Designing a minibinder against a Bacteroidota thioredoxin

The target is a thioredoxin from Bacteroidota, with this sequence: MKTKNLLSIALITLIVISCSNKEQTANNETKSNAIEINVDDASVTNVYYFHGKHRCKTCIAVSDLAKKTIEEHYADNNKVKFVEIDTSDKQFADLVDKYEVSWNALIITKGTKHIDITEQAFANAVNRPEELVKLLKDEVNKNL

Its site combines loops and helices. The target's loops supply H54, C56, W103 and R128, while its helices present T58, E119, F122 and A123, mixing aromatic rings with charged and polar groups.

The starting binder has 64 residues and two helices: DEERKEIIEKMIDIIDEIMYIIFQILDRLRQQPPSEEVERFRRILRRILKFLMRIRKILEELLQ

Structure prediction before any mutation:
Amino acid sequence: MKTKNLLSIALITLIVISCSNKEQTANNETKSNAIEINVDDASVTNVYYFHGKHRCKTCIAVSDLAKKTIEEHYADNNKVKFVEIDTSDKQFADLVDKYEVSWNALIITKGTKHIDITEQAFANAVNRPEELVKLLKDEVNKNL
Amino acid sequence: DEERKEIIEKMIDIIDEIMYIIFQILDRLRQQPPSEEVERFRRILRRILKFLMRIRKILEELLQ
Repeated sequence: MKTKNLLSIALITLIVISCSNKEQTANNETKSNAIEINVDDASVTNVYYFHGKHRCKTCIAVSDLAKKTIEEHYADNNKVKFVEIDTSDKQFADLVDKYEVSWNALIITKGTKHIDITEQAFANAVNRPEELVKLLKDEVNKNL
Repeated sequence: DEERKEIIEKMIDIIDEIMYIIFQILDRLRQQPPSEEVERFRRILRRILKFLMRIRKILEELLQ
């Protein structure tokens, strides 16, 4: 039983590595979205997704799923925002430092409280996306 | 040059895939009953992640 689970993880990883070799640095970039960041507004729940300039498939899957979840389920609530943050952009250096982001992070925050769900996001975004959707909604709803 | 940059970017991609594997293992361990052995293994994996993140940061700086 334990050996089967480890072998399954290894097999999935090999497939992902093969697909990554075909990924080139596509230029889906320099779209400067004018994002209004409302860090000091204690009534706003922010879902921050931090990523670097170089992005893997799982990194993109997390952002796409988190953005879709917030836009579909909280579209009529202007107190819930999804904010994508490029950690190489110096205008976000204070936020990167505040949450001690060293790589990627998915963080849900309101006022002085936050929860870091990066581990679950990266574990589930590709293989069990409904679990990440549920987790996002559960944590956002706690702030409402 | 461009060849060095491509090699560094490929090294970063490999590190990201290894970290992805470690995140999947950590999530499986979170689902197990609490025990000192499980928590010790989670701490070891998080140390490995932290080391990989340091290497990744150095590689990104070489791209600058």

All structures and changes in binding described here come from computation, not measurement. Each variant is made from the best design so far and compared with it. Residues belong to the binder unless marked as the target's.

Q: What does I58R, on helix 2, do?

A: It is predicted to be tolerated, with no gain, and is not kept. The pose shifts, but neither isoleucine nor arginine makes steady contact with the target, which may be why the added charge matters little.

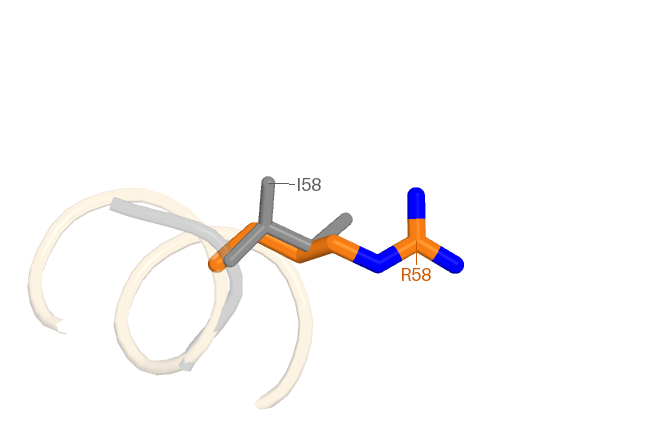
I58R is shown with the old side chain gray and the new one orange; target residues, blue in other close-ups, are too distant to appear. Only one of the repeated predictions is pictured each time, with dashes for its possible hydrogen bonds; only those that persist from model to model count as bonds in the text.

Q: How does Q31L, on helix 1, fare?

A: It ranks about the same, so the starting design stays. Q31 only grazes target R128, and leucine finds no lasting partner. That marginal polar contact seems dispensable.

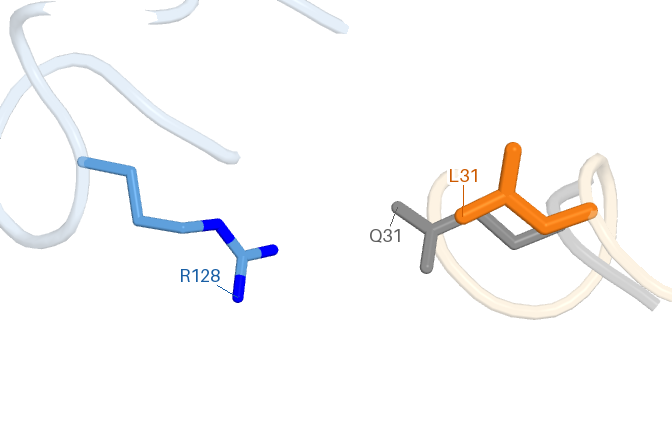
Q31L is shown beside target R128.

Q: What happens with K10E and D16N, both on helix 1?

A: Predicted affinity falls, and the pair is dropped. Beforehand, D16 rests against target C56, while K10 has no steady contact. The variant cannot be placed reliably. One mutation reverses a charge and the other removes one, but their effects cannot be separated here.

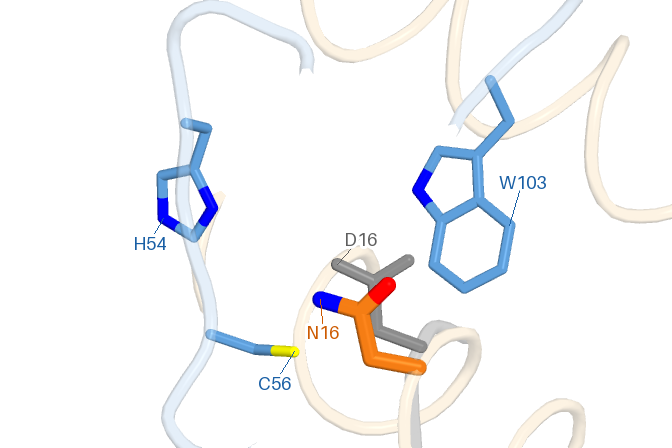
D16N is shown with target H54, C56 and W103.

Q: What comes of combining D13E and Y20L on helix 1, I58R on helix 2 and Q64D at the chain's end?

A: The variant ranks higher, and all four mutations are carried forward. D64 forms a salt bridge with target K53. Position 13 loses its hydrogen bond to target H54, and the smaller L20 only brushes target T58 and F122, where tyrosine packed.

As the binder shifts, Q24 meets target A123 and E60 meets target H54, while E9 leaves that histidine and D27 loses its salt bridge to target R128. The new charge pair or the new pose may help, but no single mutation can take the credit.

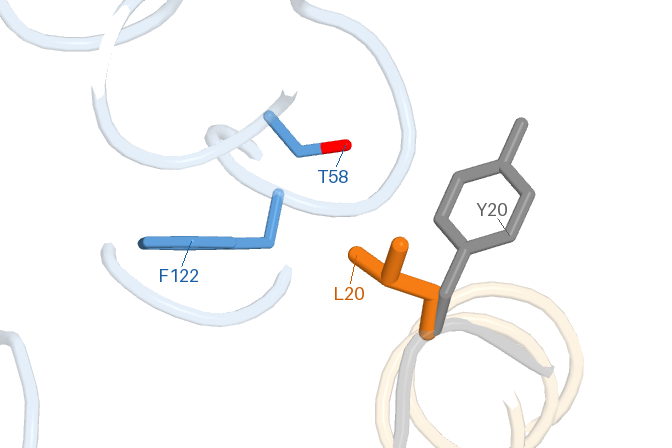
Y20L is shown with target T58 and F122, the old binder overlaid on the new pose.

Q: How does M19W, on helix 1, affect the design?

A: It is predicted to be damaging, so methionine stays. M19 lies against target W103; tryptophan also reaches target N104 and F122. However, F23 loses contact with target W103 as D16 gains it. The bulky ring may disturb neighbouring packing that a flexible methionine allows.

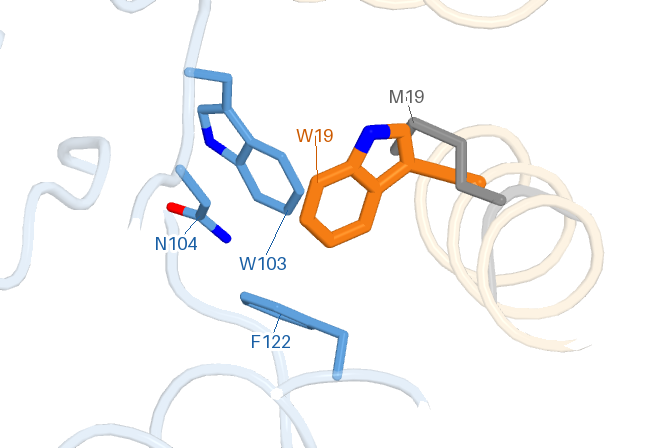
M19W is shown among target W103, N104 and F122.

Q: What about L26F on helix 1 with M53E on helix 2?

A: The pair ranks lower and is set aside. F26 touches target E119, as leucine does. E53 keeps methionine's contact with target W103 and adds packing and a hydrogen bond with target S102, but the pose moves and Q24 leaves target A123. Either a charge beside the target's tryptophan or extra bulk at 26 could outweigh the new bond.

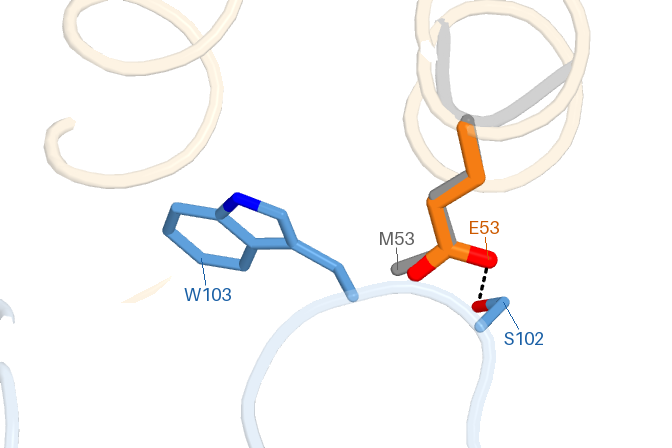
M53E is shown with target S102 and W103, the old binder overlaid on the new pose.

Q: What does L26E do alone?

A: Predicted affinity falls, and leucine is retained. L26 sits against target E119, whereas the variant has no dependable pose. Repulsion between neighbouring carboxylates is a plausible cause.

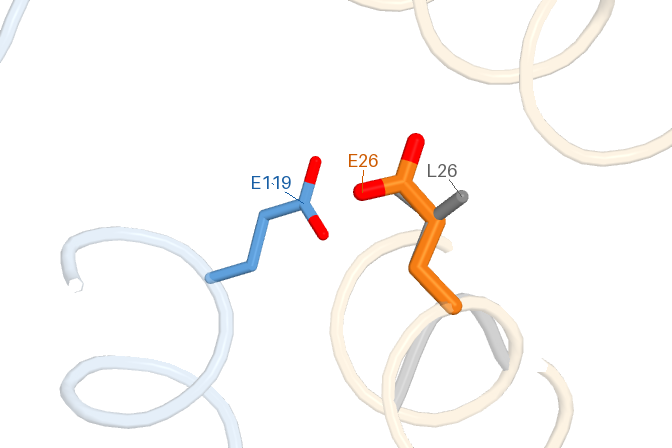
L26E is shown near target E119, the variant overlaid on the earlier pose.

Q: How do F23V on helix 1 and the terminal D64E fare together?

A: They rank lower, and neither is kept. F23 spans target W103, E119 and F122; in the shifted pose, the shorter valine no longer reaches the tryptophan. E64, though still acidic, lacks the salt bridge from D64 to target K53. Either loss could matter.

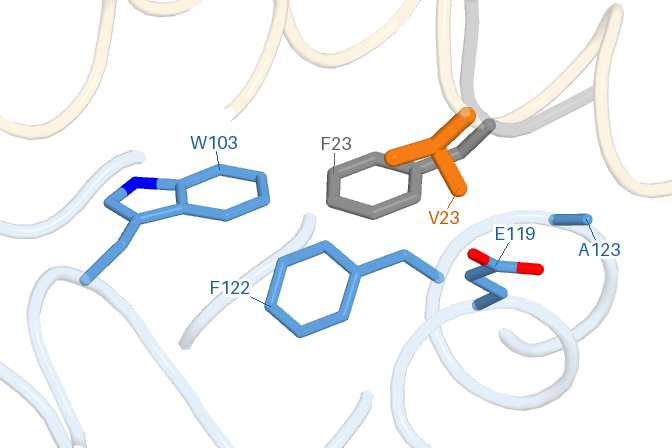
F23V is shown with target W103, E119, F122 and A123.

Q: What follows from F23R, D27T and R30N on helix 1, plus M53Y on helix 2?

A: Predicted affinity falls steeply, and the set is discarded. Before the change, F23 and M53 both touch target W103, D27 touches target A123 and hydrogen-bonds to target N124, and R30 leans on target Q120. Afterwards no reliable pose emerges. Putting arginine's charge against the target's aromatic patch may be costly, though any of the four could contribute.

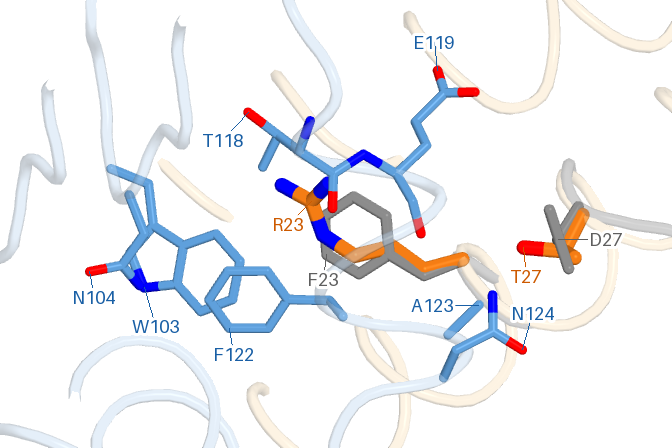
F23R and D27T are shown with target residues including W103, E119, F122, A123 and N124, the variant overlaid on the earlier pose.

Q: What is the effect of L26M with M53G?

A: Predicted affinity is about unchanged, and the best design so far stands. M26 preserves leucine's contact with target E119. G53 gives up target W103 and only skims target S102. The binder resettles, with D16 packing against and hydrogen-bonding to target W103 and F23 reaching target T118. These gains may offset the losses, which include Q24's contact with target A123 and R46's salt bridge to target E119.

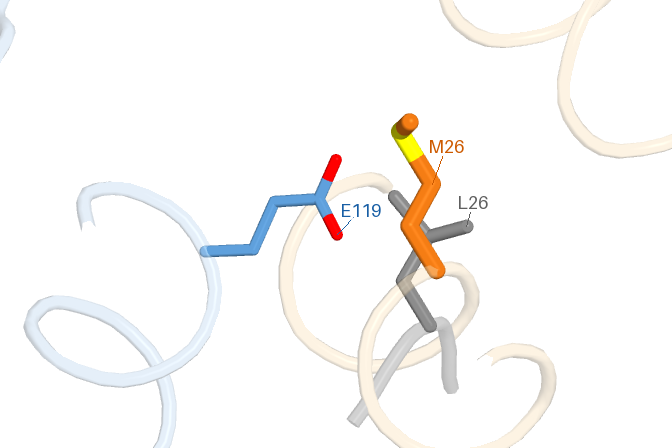
L26M is shown beside target E119.

Q: Where do R30A on helix 1 and R46K on helix 2 leave the design?

A: It ranks lower, so both arginines stay. K46 maintains the salt bridge to target E119, but A30 loses arginine's contact with target Q120. In the altered pose, D16 gains a hydrogen bond to target W103, while Q24 leaves target A123 and E60 leaves target H54. Shortening residue 30 is the likelier cause, though it is not isolated.

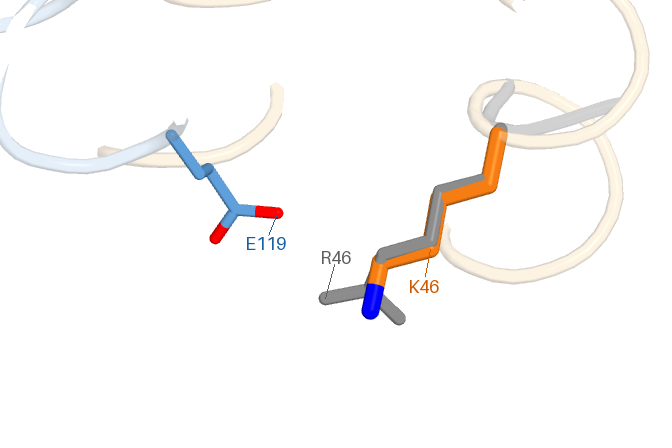
R46K is shown with target E119, the old binder overlaid on the new pose.

Q: What about E6Q and R30H, both on helix 1?

A: Together they are predicted to be damaging and are not adopted. Position 6 has no steady contact either way, and H30 loses arginine's contact with target Q120. The pose shifts, bringing E9 onto target H54 and breaking R42's salt bridge to target E119. Arginine's reach or charge at 30 again appears useful.

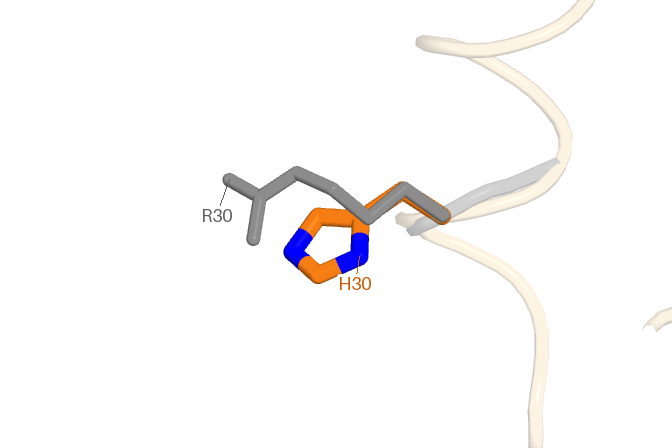
R30H is shown with the old binder overlaid on the new pose and no target residue near enough to draw.

Q: How does D27W, on helix 1, fare?

A: Predicted affinity rises sharply, making this the best design so far. D27 touches target A123 and hydrogen-bonds to target N124. Tryptophan gives up that bond but spreads across target Q120, A123, N124 and E131. With the shift in pose, F23 also reaches target A123, and Q24 hydrogen-bonds to that residue's backbone and to target R128. The broad ring probably covers this helical surface better and helps seat its neighbours.

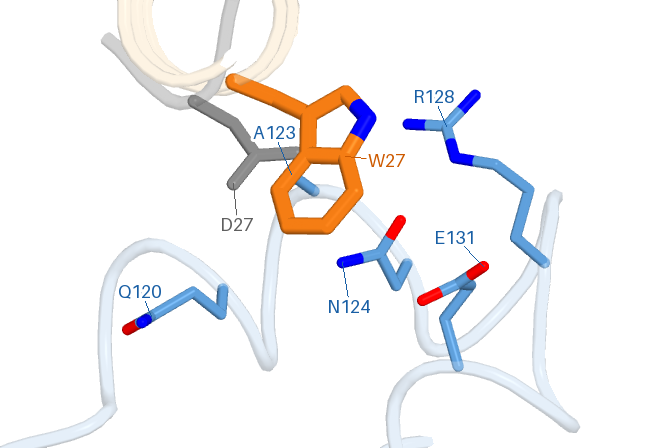
D27W is shown with target Q120, A123, N124, R128 and E131.

Q: What happens when W27H is paired with M53I?

A: The variant ranks lower and is dropped. Of tryptophan's partners, H27 keeps only target A123, while I53 touches target W103 as methionine does. The binder moves, separating Q24 from target A123 and L20 from target T58. A smaller ring seems a poor substitute at 27, although M53I may share the blame.

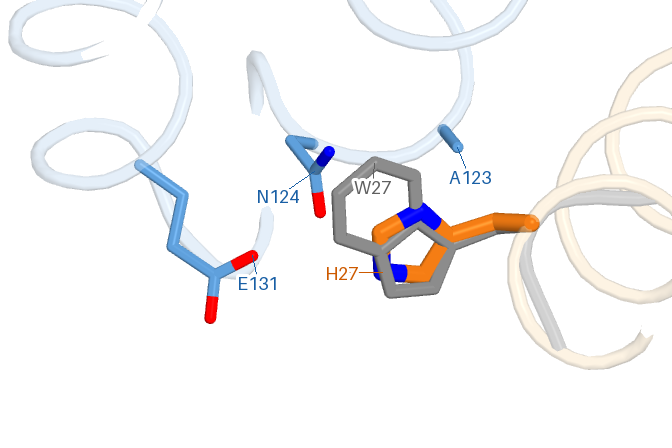
W27H is shown with target A123, N124 and E131, the old binder overlaid on the new pose.

Q: What do F23I on helix 1 and R42Y on helix 2 do?

A: Predicted affinity falls, so neither is carried forward. I23 retains target W103, F122 and A123 but loses target E119. Y42 hydrogen-bonds to that glutamate, which R42 scarcely touches, and R30 leaves target Q120. Position 23 may prefer a flat aromatic ring, but the tyrosine could also be responsible.

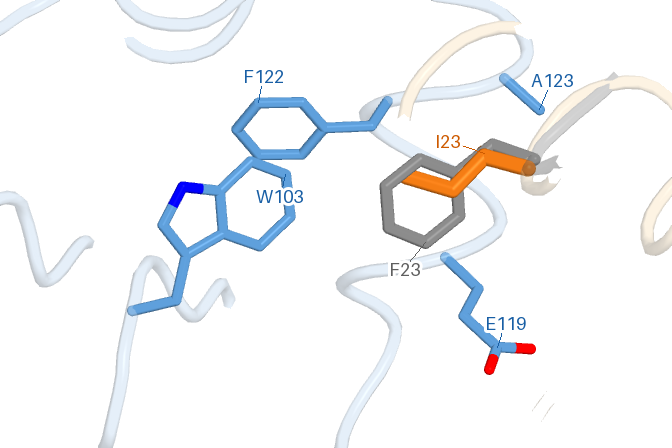
F23I is shown among target W103, E119, F122 and A123.

Q: How do E60V and E61R, neighbours on helix 2, affect the design?

A: They are predicted to be advantageous, and both are kept. V60 lies against target H54, as glutamate did, and position 61 has no steady contact before or after. In the new pose E9 and R56 gain hydrogen bonds to target H54, while R56 leaves target W103 and L20 leaves target T58. A nonpolar neighbour for the histidine or the more positive charge may help; the pair does not reveal which.

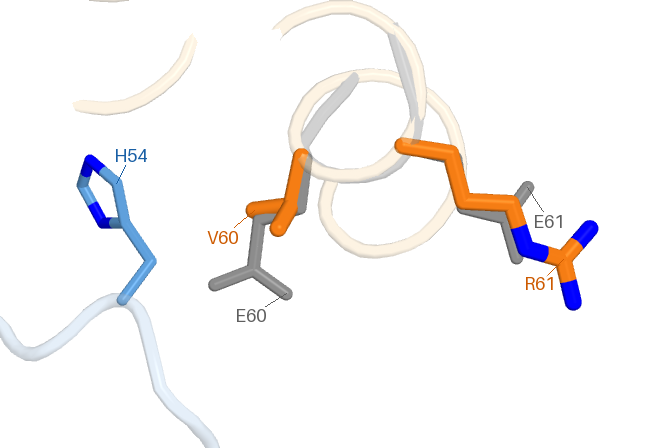
E60V and E61R are shown with target H54, the old binder overlaid on the new pose.

Q: What results from K10E on helix 1 with M53I on helix 2?

A: This variant ranks lower and is set aside. Position 10 still lacks a steady partner, and I53 keeps the contact with target W103. As the pose changes, K57 hydrogen-bonds to the backbone of target S102, but Q24 loses its hydrogen bonds to target A123 and R128. Isoleucine, which branches close to the backbone, may seat the binder differently.

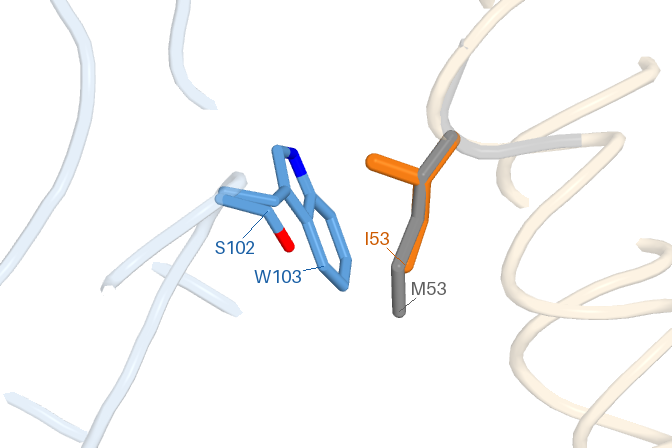
M53I is shown with target S102 and W103, the old binder overlaid on the new pose.

Q: How does K10E fare with K57N, on helix 2?

A: The pair ranks about level and is not kept. The pose shifts, and N57 hydrogen-bonds to the backbone of target S102, where K57 had no steady contact. Position 10 remains unengaged. Tolerance of K10E here points toward M53I, and more tentatively D16N, as the damaging partners in its earlier pairings.

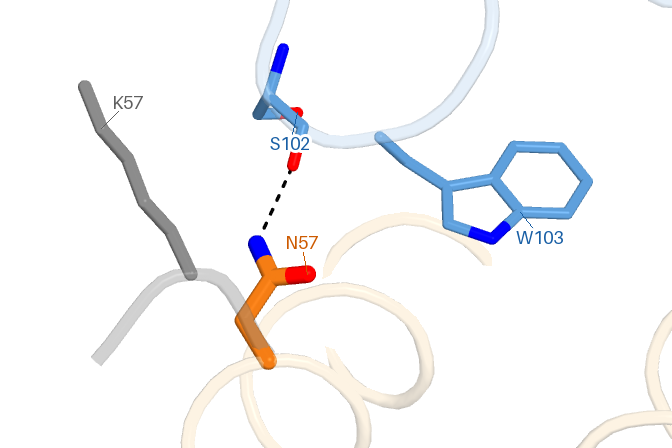
K57N is shown with target S102 and W103.

The best design overall carries D13E, Y20L, D27W, I58R, E60V, E61R and Q64D. It ranks far higher than the start, and its interface is predicted with confidence.

Its sequence is: DEERKEIIEKMIEIIDEIMLIIFQILWRLRQQPPSEEVERFRRILRRILKFLMRIRKRLVRLLD

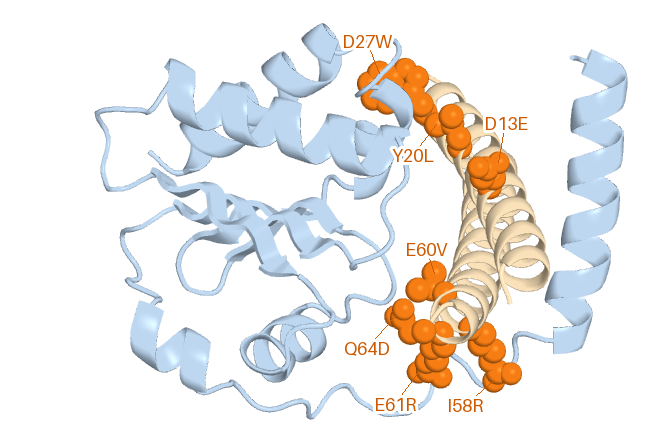
The whole final complex is shown with the target pale blue, the binder pale orange and side chains that differ from the start as orange spheres.

What the predictions favor against this target is broad aromatic packing from helix 1. The clearest evidence is for tryptophan at 27, which covers target Q120, A123 and N124 in the final design. Phenylalanine at 23 links target W103 to target E119, F122 and A123, and arginine at 30 reaches target E119 and Q120. Every variant replacing F23 or R30 ranks lower, though always with other mutations present. Medium-sized nonpolar side chains suit 19 and 26, while Q24 supplies hydrogen bonds to target A123 and R128.

On helix 2, R46 pairs with target E119, F51 touches target I15, and M53 meets target W103, although glycine at 53 is tolerated alongside L26M. Target H54 is held by the polar E9 and R56 and the nonpolar I12 and V60, with D16 nearby on target C56.

The predictions argue against tryptophan at 19 and glutamate at 26 and, less directly, against smaller or charged residues at 23, shorter ones at 30 and isoleucine at 53. They favor judging each mutation by the whole interface, since a contact gained in one place can cost a better one elsewhere.